# Fitting a Minibinder to a Helix-Turn-Helix Surface

How do you cover a surface on which positive charges, hydroxyl groups and oily side chains sit side by side? Burying hydrocarbon is usually favorable, but each polar group buried along with it gives up water and needs a new partner. That is the problem posed by our target, a helix-turn-helix domain-containing protein from Rhodospirillales.

Here is the target sequence: MQKDINDRLAYGISQAVKATSVGRSKLYQEIKAGRLKTFKVGTRTLIATEDLSAWLSDYRSAGVETTA

And here is the starting minibinder, 89 residues long: SEEEANAANLKQLADTSPELFKNMSIDLMEEPEILERVLKKLIKMDPKKAKKIIKKMKKIAKKLAKKDPKYKESLKIVKKAEKEAKAAS

Backbone model:
């Protein structure tokens, strides 16, 4: 069985821009604010797939939350 | 524009978070075409601050290019931008 091309374990910043359609500037603002976790391997800044997904999920959930 | 927003981020990070400034600088150096556009916007927006920021980026780019030739193009772009920033400031 062959896995989907979306089985990657982590994203570089450029890959995260492509995968999310969120601009590089917004991603760095979220990293600065601490809302998007990152880590380093050598000089590379990486975002774990689960952290990128959770970050996006928080935005999607904010859109559907109501008090009514 | 996205390039204007990236230039503004570099400017802010240079003052507030040296670690993130370095990380963003290295990430831009992976994309020479994006790097060049962002540095042109930075110079246009604030020439004096751009000169200081680009000098810091040049130090980073020199260290990277010594270890990995893929950064040589970005080093050339940063050196060119430093000359342009000096002329504009």
């Amino acid at each position: 069985m062959q896995k989907d091309i979306n089985d990657r374990l982590a994203y570089g910043i450029s890959q995260a821009v492509k995968a999310t359609s969120v601009g590089r500037s917004k991603l760095y603002q979220e990293i600065k604010a601490g809302r998007l976790k990152t880590f380093k391997v050598g000089t590379r800044t990486l975002i774990a797939t689960e952290d990128l997904s959770a970050w996006l999920s928080d935005y999607r959930s904010a859109g559907v939350e109501t008090t009514a | 524009s996205e390039e204007e927003a990236n230039a503004a981020n570099l400017k802010q990070l240079a003052d507030t978070s040296p670690e993130l400034f370095k990380n963003m600088s290295i990430d831009l150096m992976e994309e020479p075409e994006i790097l060049e556009r962002v540095l042109k916007k930075l110079i246009k927006m604030d020439p004096k601050k751009a000169k200081k920021i680009i000098k810091k980026m040049k130090k980073i780019a020199k260290k990277l290019a010594k270890k990995d030739p893929k950064y040589k193009e970005s080093l050339k772009i940063v050196k060119k931008a430093e000359k342009e920033a000096k002329a504009a400031s």

All the structures are computed, so read every effect on binding as a prediction rather than a measurement.

At the outset, the binder's first helix runs past target R24, S25 and K32. Its second helix meets I13, R24, Y28, I31 and K32 on the target's helices, and reaches K40 on a strand and T43 in a loop. At each step, we compare a variant with the current lead, the best design so far.

## The polar contacts of helices 1 and 2

We begin with N6D+T16E+N23R, and predicted affinity increases. In binder helix 1, N6 lies against target R24 and S25 and hydrogen bonds to the S25 backbone. D6 keeps that bond and adds a salt bridge to R24. Binder T16 only grazes target K32, whereas the longer, acidic E16 rests against it and pairs with its charge.

In helix 2, binder N23 hydrogen bonds to target K40. R23 instead bonds to target T38 and, through its backbone, to Y28, while lying along Y28, K40 and T45. This brings like charges together, although a new salt bridge from binder E19 to K40 may compensate. Binder E2, meanwhile, loses contacts around target G23 to S25. We cannot credit any one substitution, and all three go forward in the current lead.

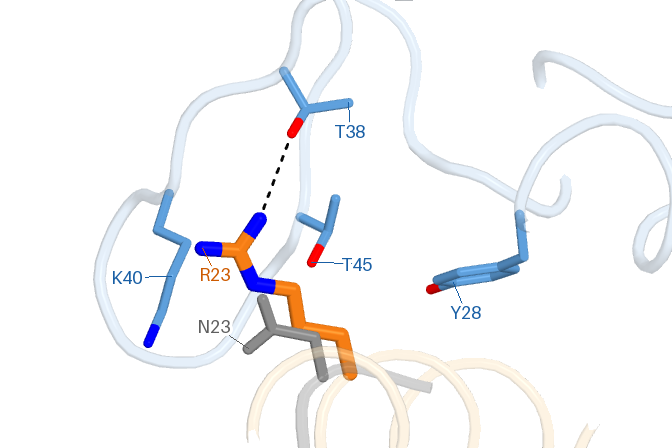
N23R beside target Y28, T38, K40 and T45, with the old side chain in gray, the new one in orange and target residues in blue. Throughout, dashed lines are the polar contacts of just the one model drawn; the discussion ignores those that don't recur across predictions.

Next comes P18E+M24V+D27E, all in helix 2, and predicted binding is much weaker. In the lead, binder P18 has no steady partner, M24 leans on target R24 and Y28, and D27 touches target I13, hydrogen bonds to S14 and forms a salt bridge with R24. The variant cannot be placed reliably on the target. Valine may reach too little, or glutamate too far, but this step cannot separate them.

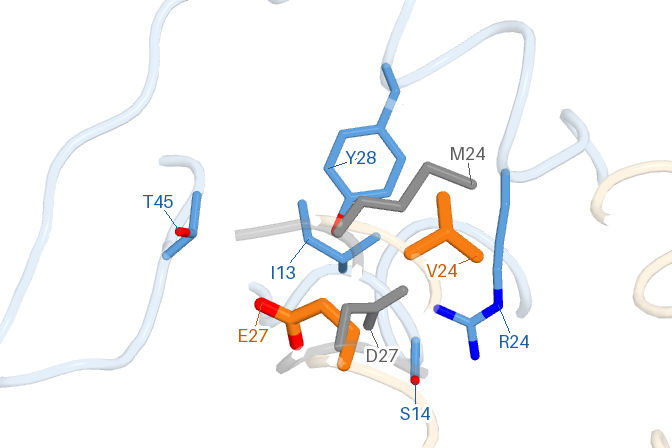
D27E and M24V with target I13, S14, R24, Y28 and T45.

With R23Y, the design is predicted to bind far more weakly. Arginine offers a flexible stem to target Y28 and K40 and hydrogen bonds to T38, while tyrosine yields no dependable binding arrangement. Tyrosine does remove the like charge beside K40, but any relief seems small against the loss of arginine's fit.

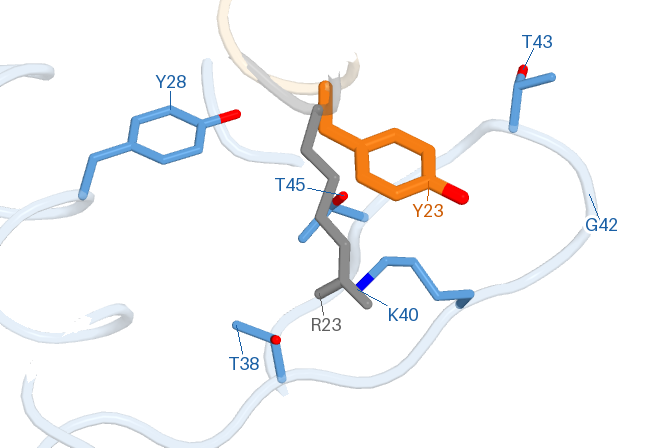
R23Y among target Y28, T38, K40, T43 and T45.

Now take L20E: predicted affinity decreases sharply. Binder L20, in helix 2, nestles against target I31 and K32, and with glutamate the complex is no longer well defined. You might expect an acid to welcome that lysine. But much of lysine is hydrocarbon, and together with isoleucine it probably makes a patch where burying a carboxylate is costly.

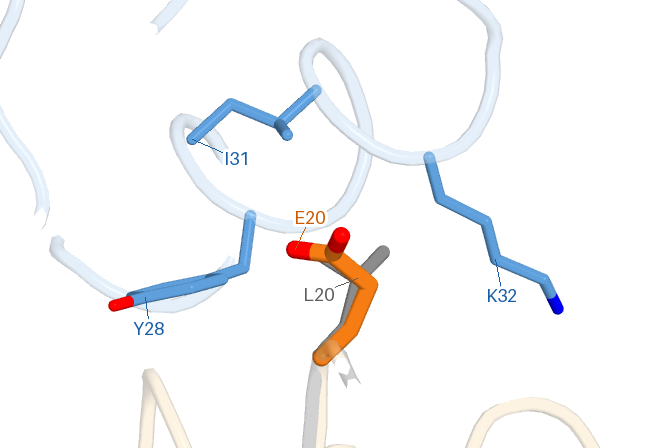
L20E, overlaid on the lead's pose, near target Y28, I31 and K32.

What about D27E alone? Predicted binding is much weaker. The charge stays the same and the side chain grows by just one methylene, yet the binder loses its settled position. Aspartate's contacts with target I13, S14 and R24 apparently depend on its short reach. This could suffice to explain the earlier triple substitution, though it does not clear M24V or P18E.

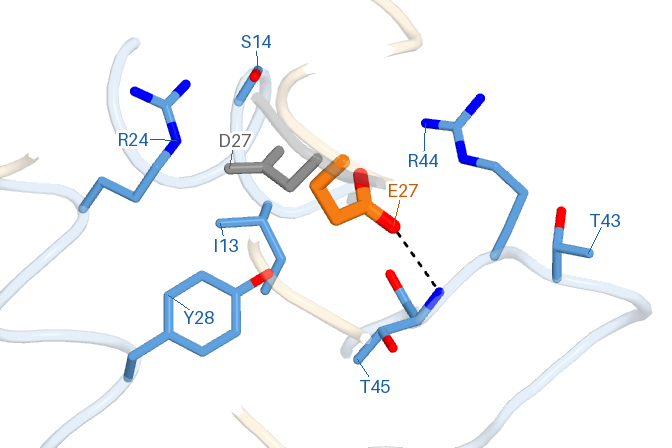
D27E with surrounding target residues, including I13, S14, R24 and Y28.

## Around target K32, T43 and R24

Moving to helix 1, we try Q12Y, and predicted affinity decreases. Binder Q12 only brushes target K32 in the current lead, and the tyrosine variant has no trustworthy placement. A bulky ring may suit this spot less than a flexible amide does, but so light a contact explains little.

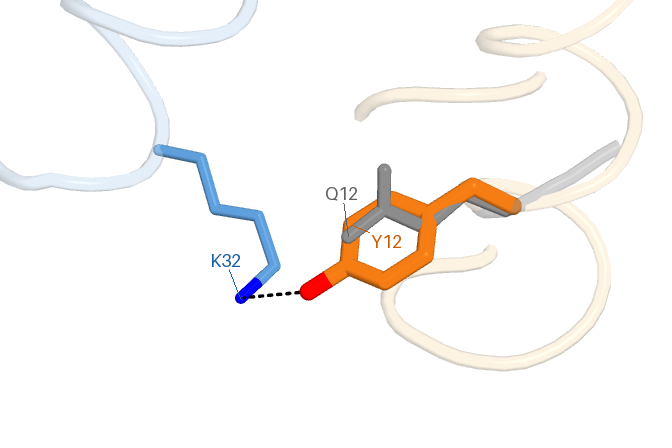
Q12Y next to target K32.

L64F, over in binder helix 4, is predicted to bind more weakly. Both leucine and phenylalanine rest on target T43. Elsewhere, binder D6 gains packing against target R24, while binder R23 loses its packing against target Y28. Perhaps the larger ring shifts how the binder sits, at the expense of a more useful contact.

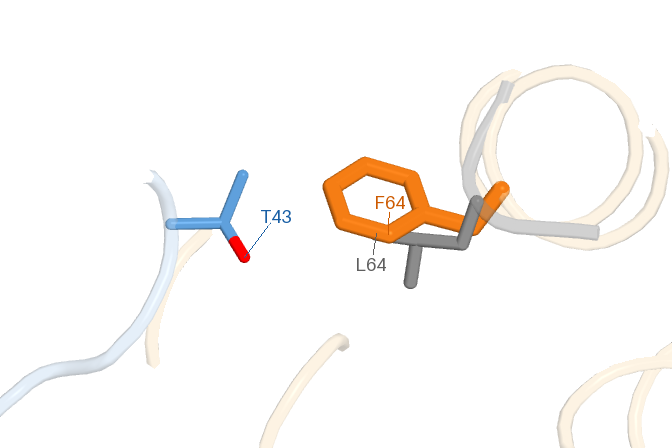
L64F beside target T43.

The next step is L28A, in helix 2, and predicted binding is weaker. Leucine reaches target R24, whereas alanine makes no lasting contact. Neighboring binder D27 also changes partners, giving up a hydrogen bond to target S14 and its salt bridge with R24 for a hydrogen bond to target Y28. Lost packing along the arginine is a plausible cause, though the rearrangement complicates the reading.

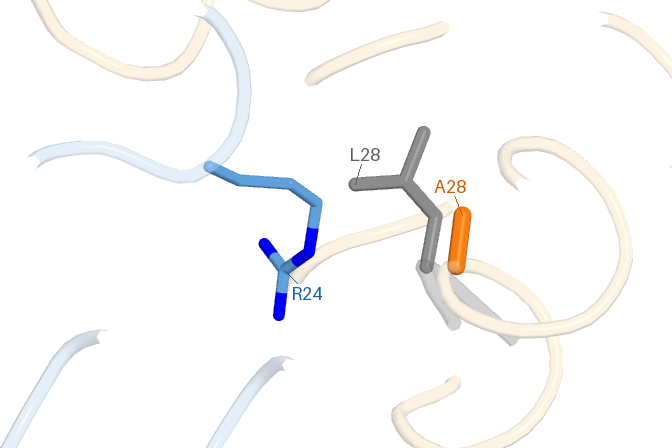
L28A beside target R24.

With L13A, in helix 1, predicted affinity decreases steeply. Binder L13 makes only glancing contact with target K32 in the lead, yet alanine leaves no reliable complex. The contacts do not account for an effect this large. Leucine may be filling space that holds the binder's own helices in position.

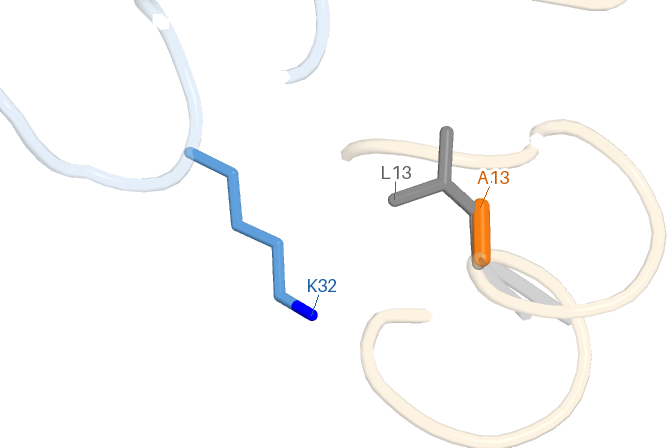
L13A, overlaid on the lead's pose, with target K32.

Now consider L20F+D27N+L64Y, for which predicted binding is far weaker. Rings replace the leucines facing target I31, K32 and T43, and a neutral amide replaces the acid paired with target R24. Crowding and lost charge are both candidates. With the substitutions combined and the binder's placement uncertain, we cannot divide the blame.

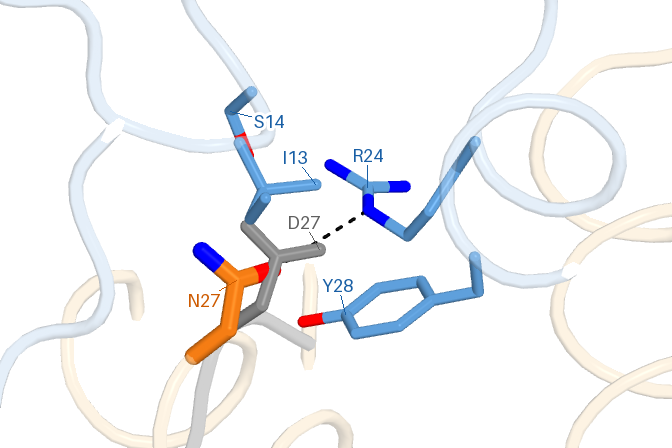
D27N with target I13, S14, R24 and Y28.

## The neighborhood of target Y28

Back in helix 2, R23W is predicted to bind much more weakly. Where arginine stretches along target Y28, K40 and T45, tryptophan gives no convincing arrangement. As with tyrosine, a broad, rigid ring probably cannot follow the same path and still supply the hydrogen bond to target T38.

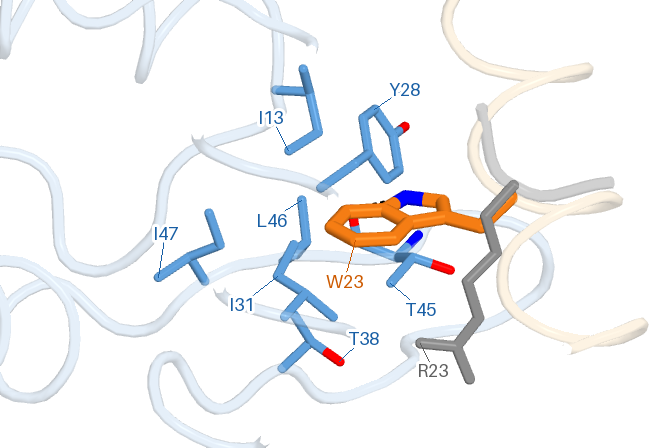
R23W amid target residues including I13, Y28, I31, T38 and T45.

Then we try R23K, and predicted affinity decreases greatly. Lysine keeps both flexibility and positive charge, but the binder's position again becomes uncertain. Taken with the aromatic variants, this suggests that the site between target Y28, T38 and K40 favors arginine's particular combination of length and a flat guanidinium group rich in hydrogen bond donors.

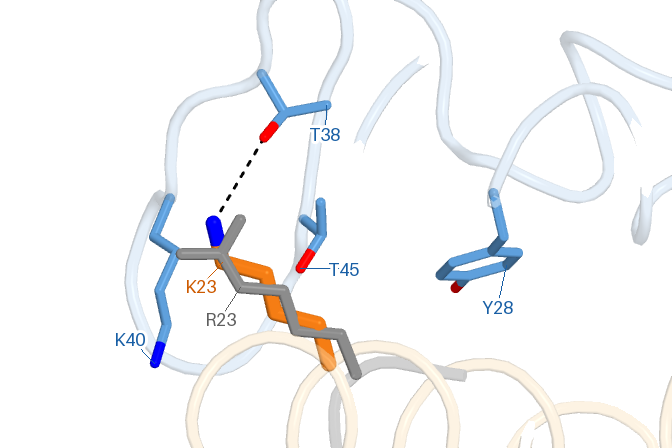
R23K with target Y28, T38, K40 and T45.

With N9M, in helix 1, the design is predicted to bind much more tightly. Asparagine hydrogen bonds to the backbone of target S25. Methionine gives up that bond and spreads across target S25, Y28 and Q29, while binder L13 now settles against Y28 too.

Why might that trade pay? An exposed hydrogen bond often gains little, since water offers much the same thing. A pliable nonpolar chain can cover the carbon-rich parts of a helix, even where the residues are nominally polar. M9 joins the current lead.

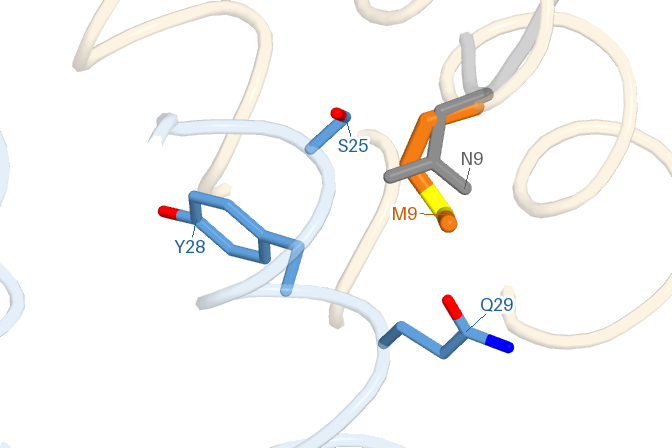
N9M with target S25, Y28 and Q29.

On this new background we revisit L20E, and predicted binding is far weaker. Leucine still covers target I31 and K32 in the lead, and glutamate again leaves the complex unresolved. The added packing from binder M9 does not appear to make up for a charge here.

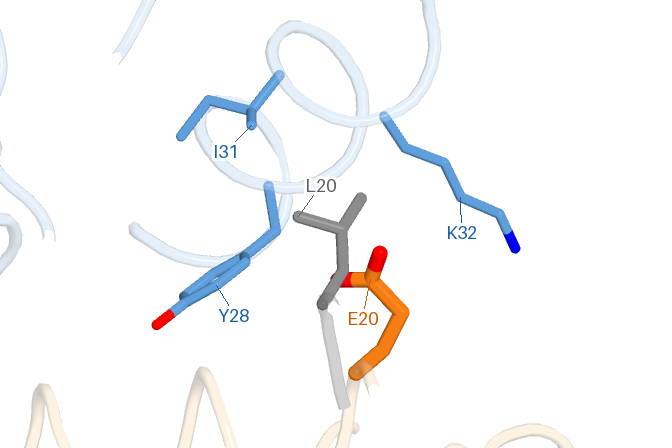
L20E in the M9 background, near target Y28, I31 and K32.

## Helix 5 and the face opposite target I31 and K32

Our next substitution is K70M, in binder helix 5, and predicted affinity increases. Neither lysine nor methionine keeps any steady contact with the target. At the interface, binder D27 gains a hydrogen bond to target Y28 and loses one to S14, along with its salt bridge to R24.

We saw that same exchange with L28A, where the outcome goes the other way, so it does not explain the gain. An indirect effect on the binder's own fold is possible. M70 is carried forward in the current lead.

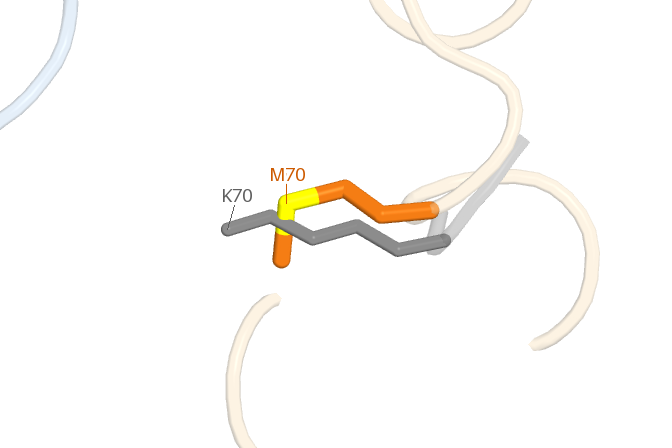
K70M, with no target residue near enough to be drawn.

For L13K, predicted binding is much weaker. Binder L13 lies against target Y28 in the current lead, and with lysine no clear binding geometry emerges. Alanine takes away bulk, while lysine offers length but brings a charge. Both results fit a need for a substantial nonpolar side chain, whether to cover the target or to support the binder.

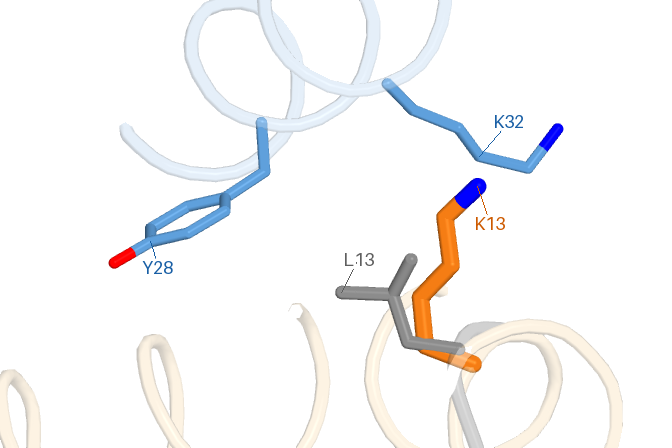
L13K, overlaid on the lead's pose, with target Y28 and K32.

We apply L20E with both M9 and M70 present, and predicted affinity again decreases sharply. Leucine's packing against target I31 and K32 gives way to a complex that cannot be modeled with confidence. The same result in three backgrounds suggests that the mismatch is local to this position.

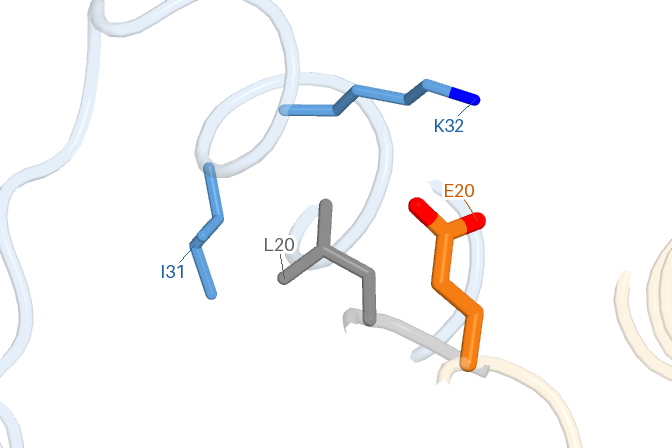
L20E in the M9 and M70 background, beside target I31 and K32.

## The whole interface

The best design overall carries N6D+N9M+T16E+N23R+K70M. Its interface is modeled with confidence, and it is predicted to bind much more tightly than the starting design.

Here is its sequence: SEEEADAAMLKQLADESPELFKRMSIDLMEEPEILERVLKKLIKMDPKKAKKIIKKMKKIAKKLAKKDPMYKESLKIVKKAEKEAKAAS

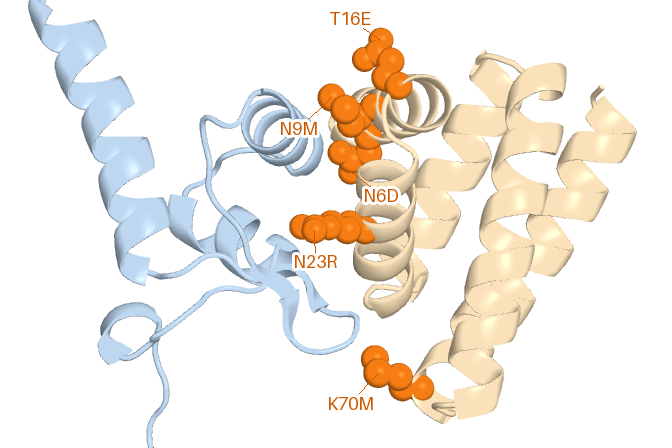
The final complex, with the target in pale blue, the binder in pale orange and side chains that differ from the start as orange spheres.

So what does this target want? The predictions favor nonpolar cover over its helical face: binder M9, L13 and M24 around target Y28, binder L20 against target I31 and K32, and binder L28 along target R24. Methionine at position 9 gives the clearest single gain. Binder I26 and L64 cover target T43, with leucine preferred to phenylalanine at 64.

Around that patch, the predictions favor polar side chains of particular shapes: arginine at binder position 23, reaching target T38, and the short aspartate at 27, beside target I13. Binder D6, E16 and E30 pair with target R24, K32 and R44, respectively, and binder E31 hydrogen bonds to target S14, though none of these acids is tested alone. M70 is favored for reasons the contacts leave open.

What the predictions advise against is putting glutamate at binder position 20 or lysine at 13, trimming L13 or L28 to alanine, lengthening D27, placing tyrosine at 12, or exchanging R23 for lysine or an aromatic ring. Even beside a positive charge on the target, check whether the surface you would actually cover is hydrocarbon before you offer it an acid.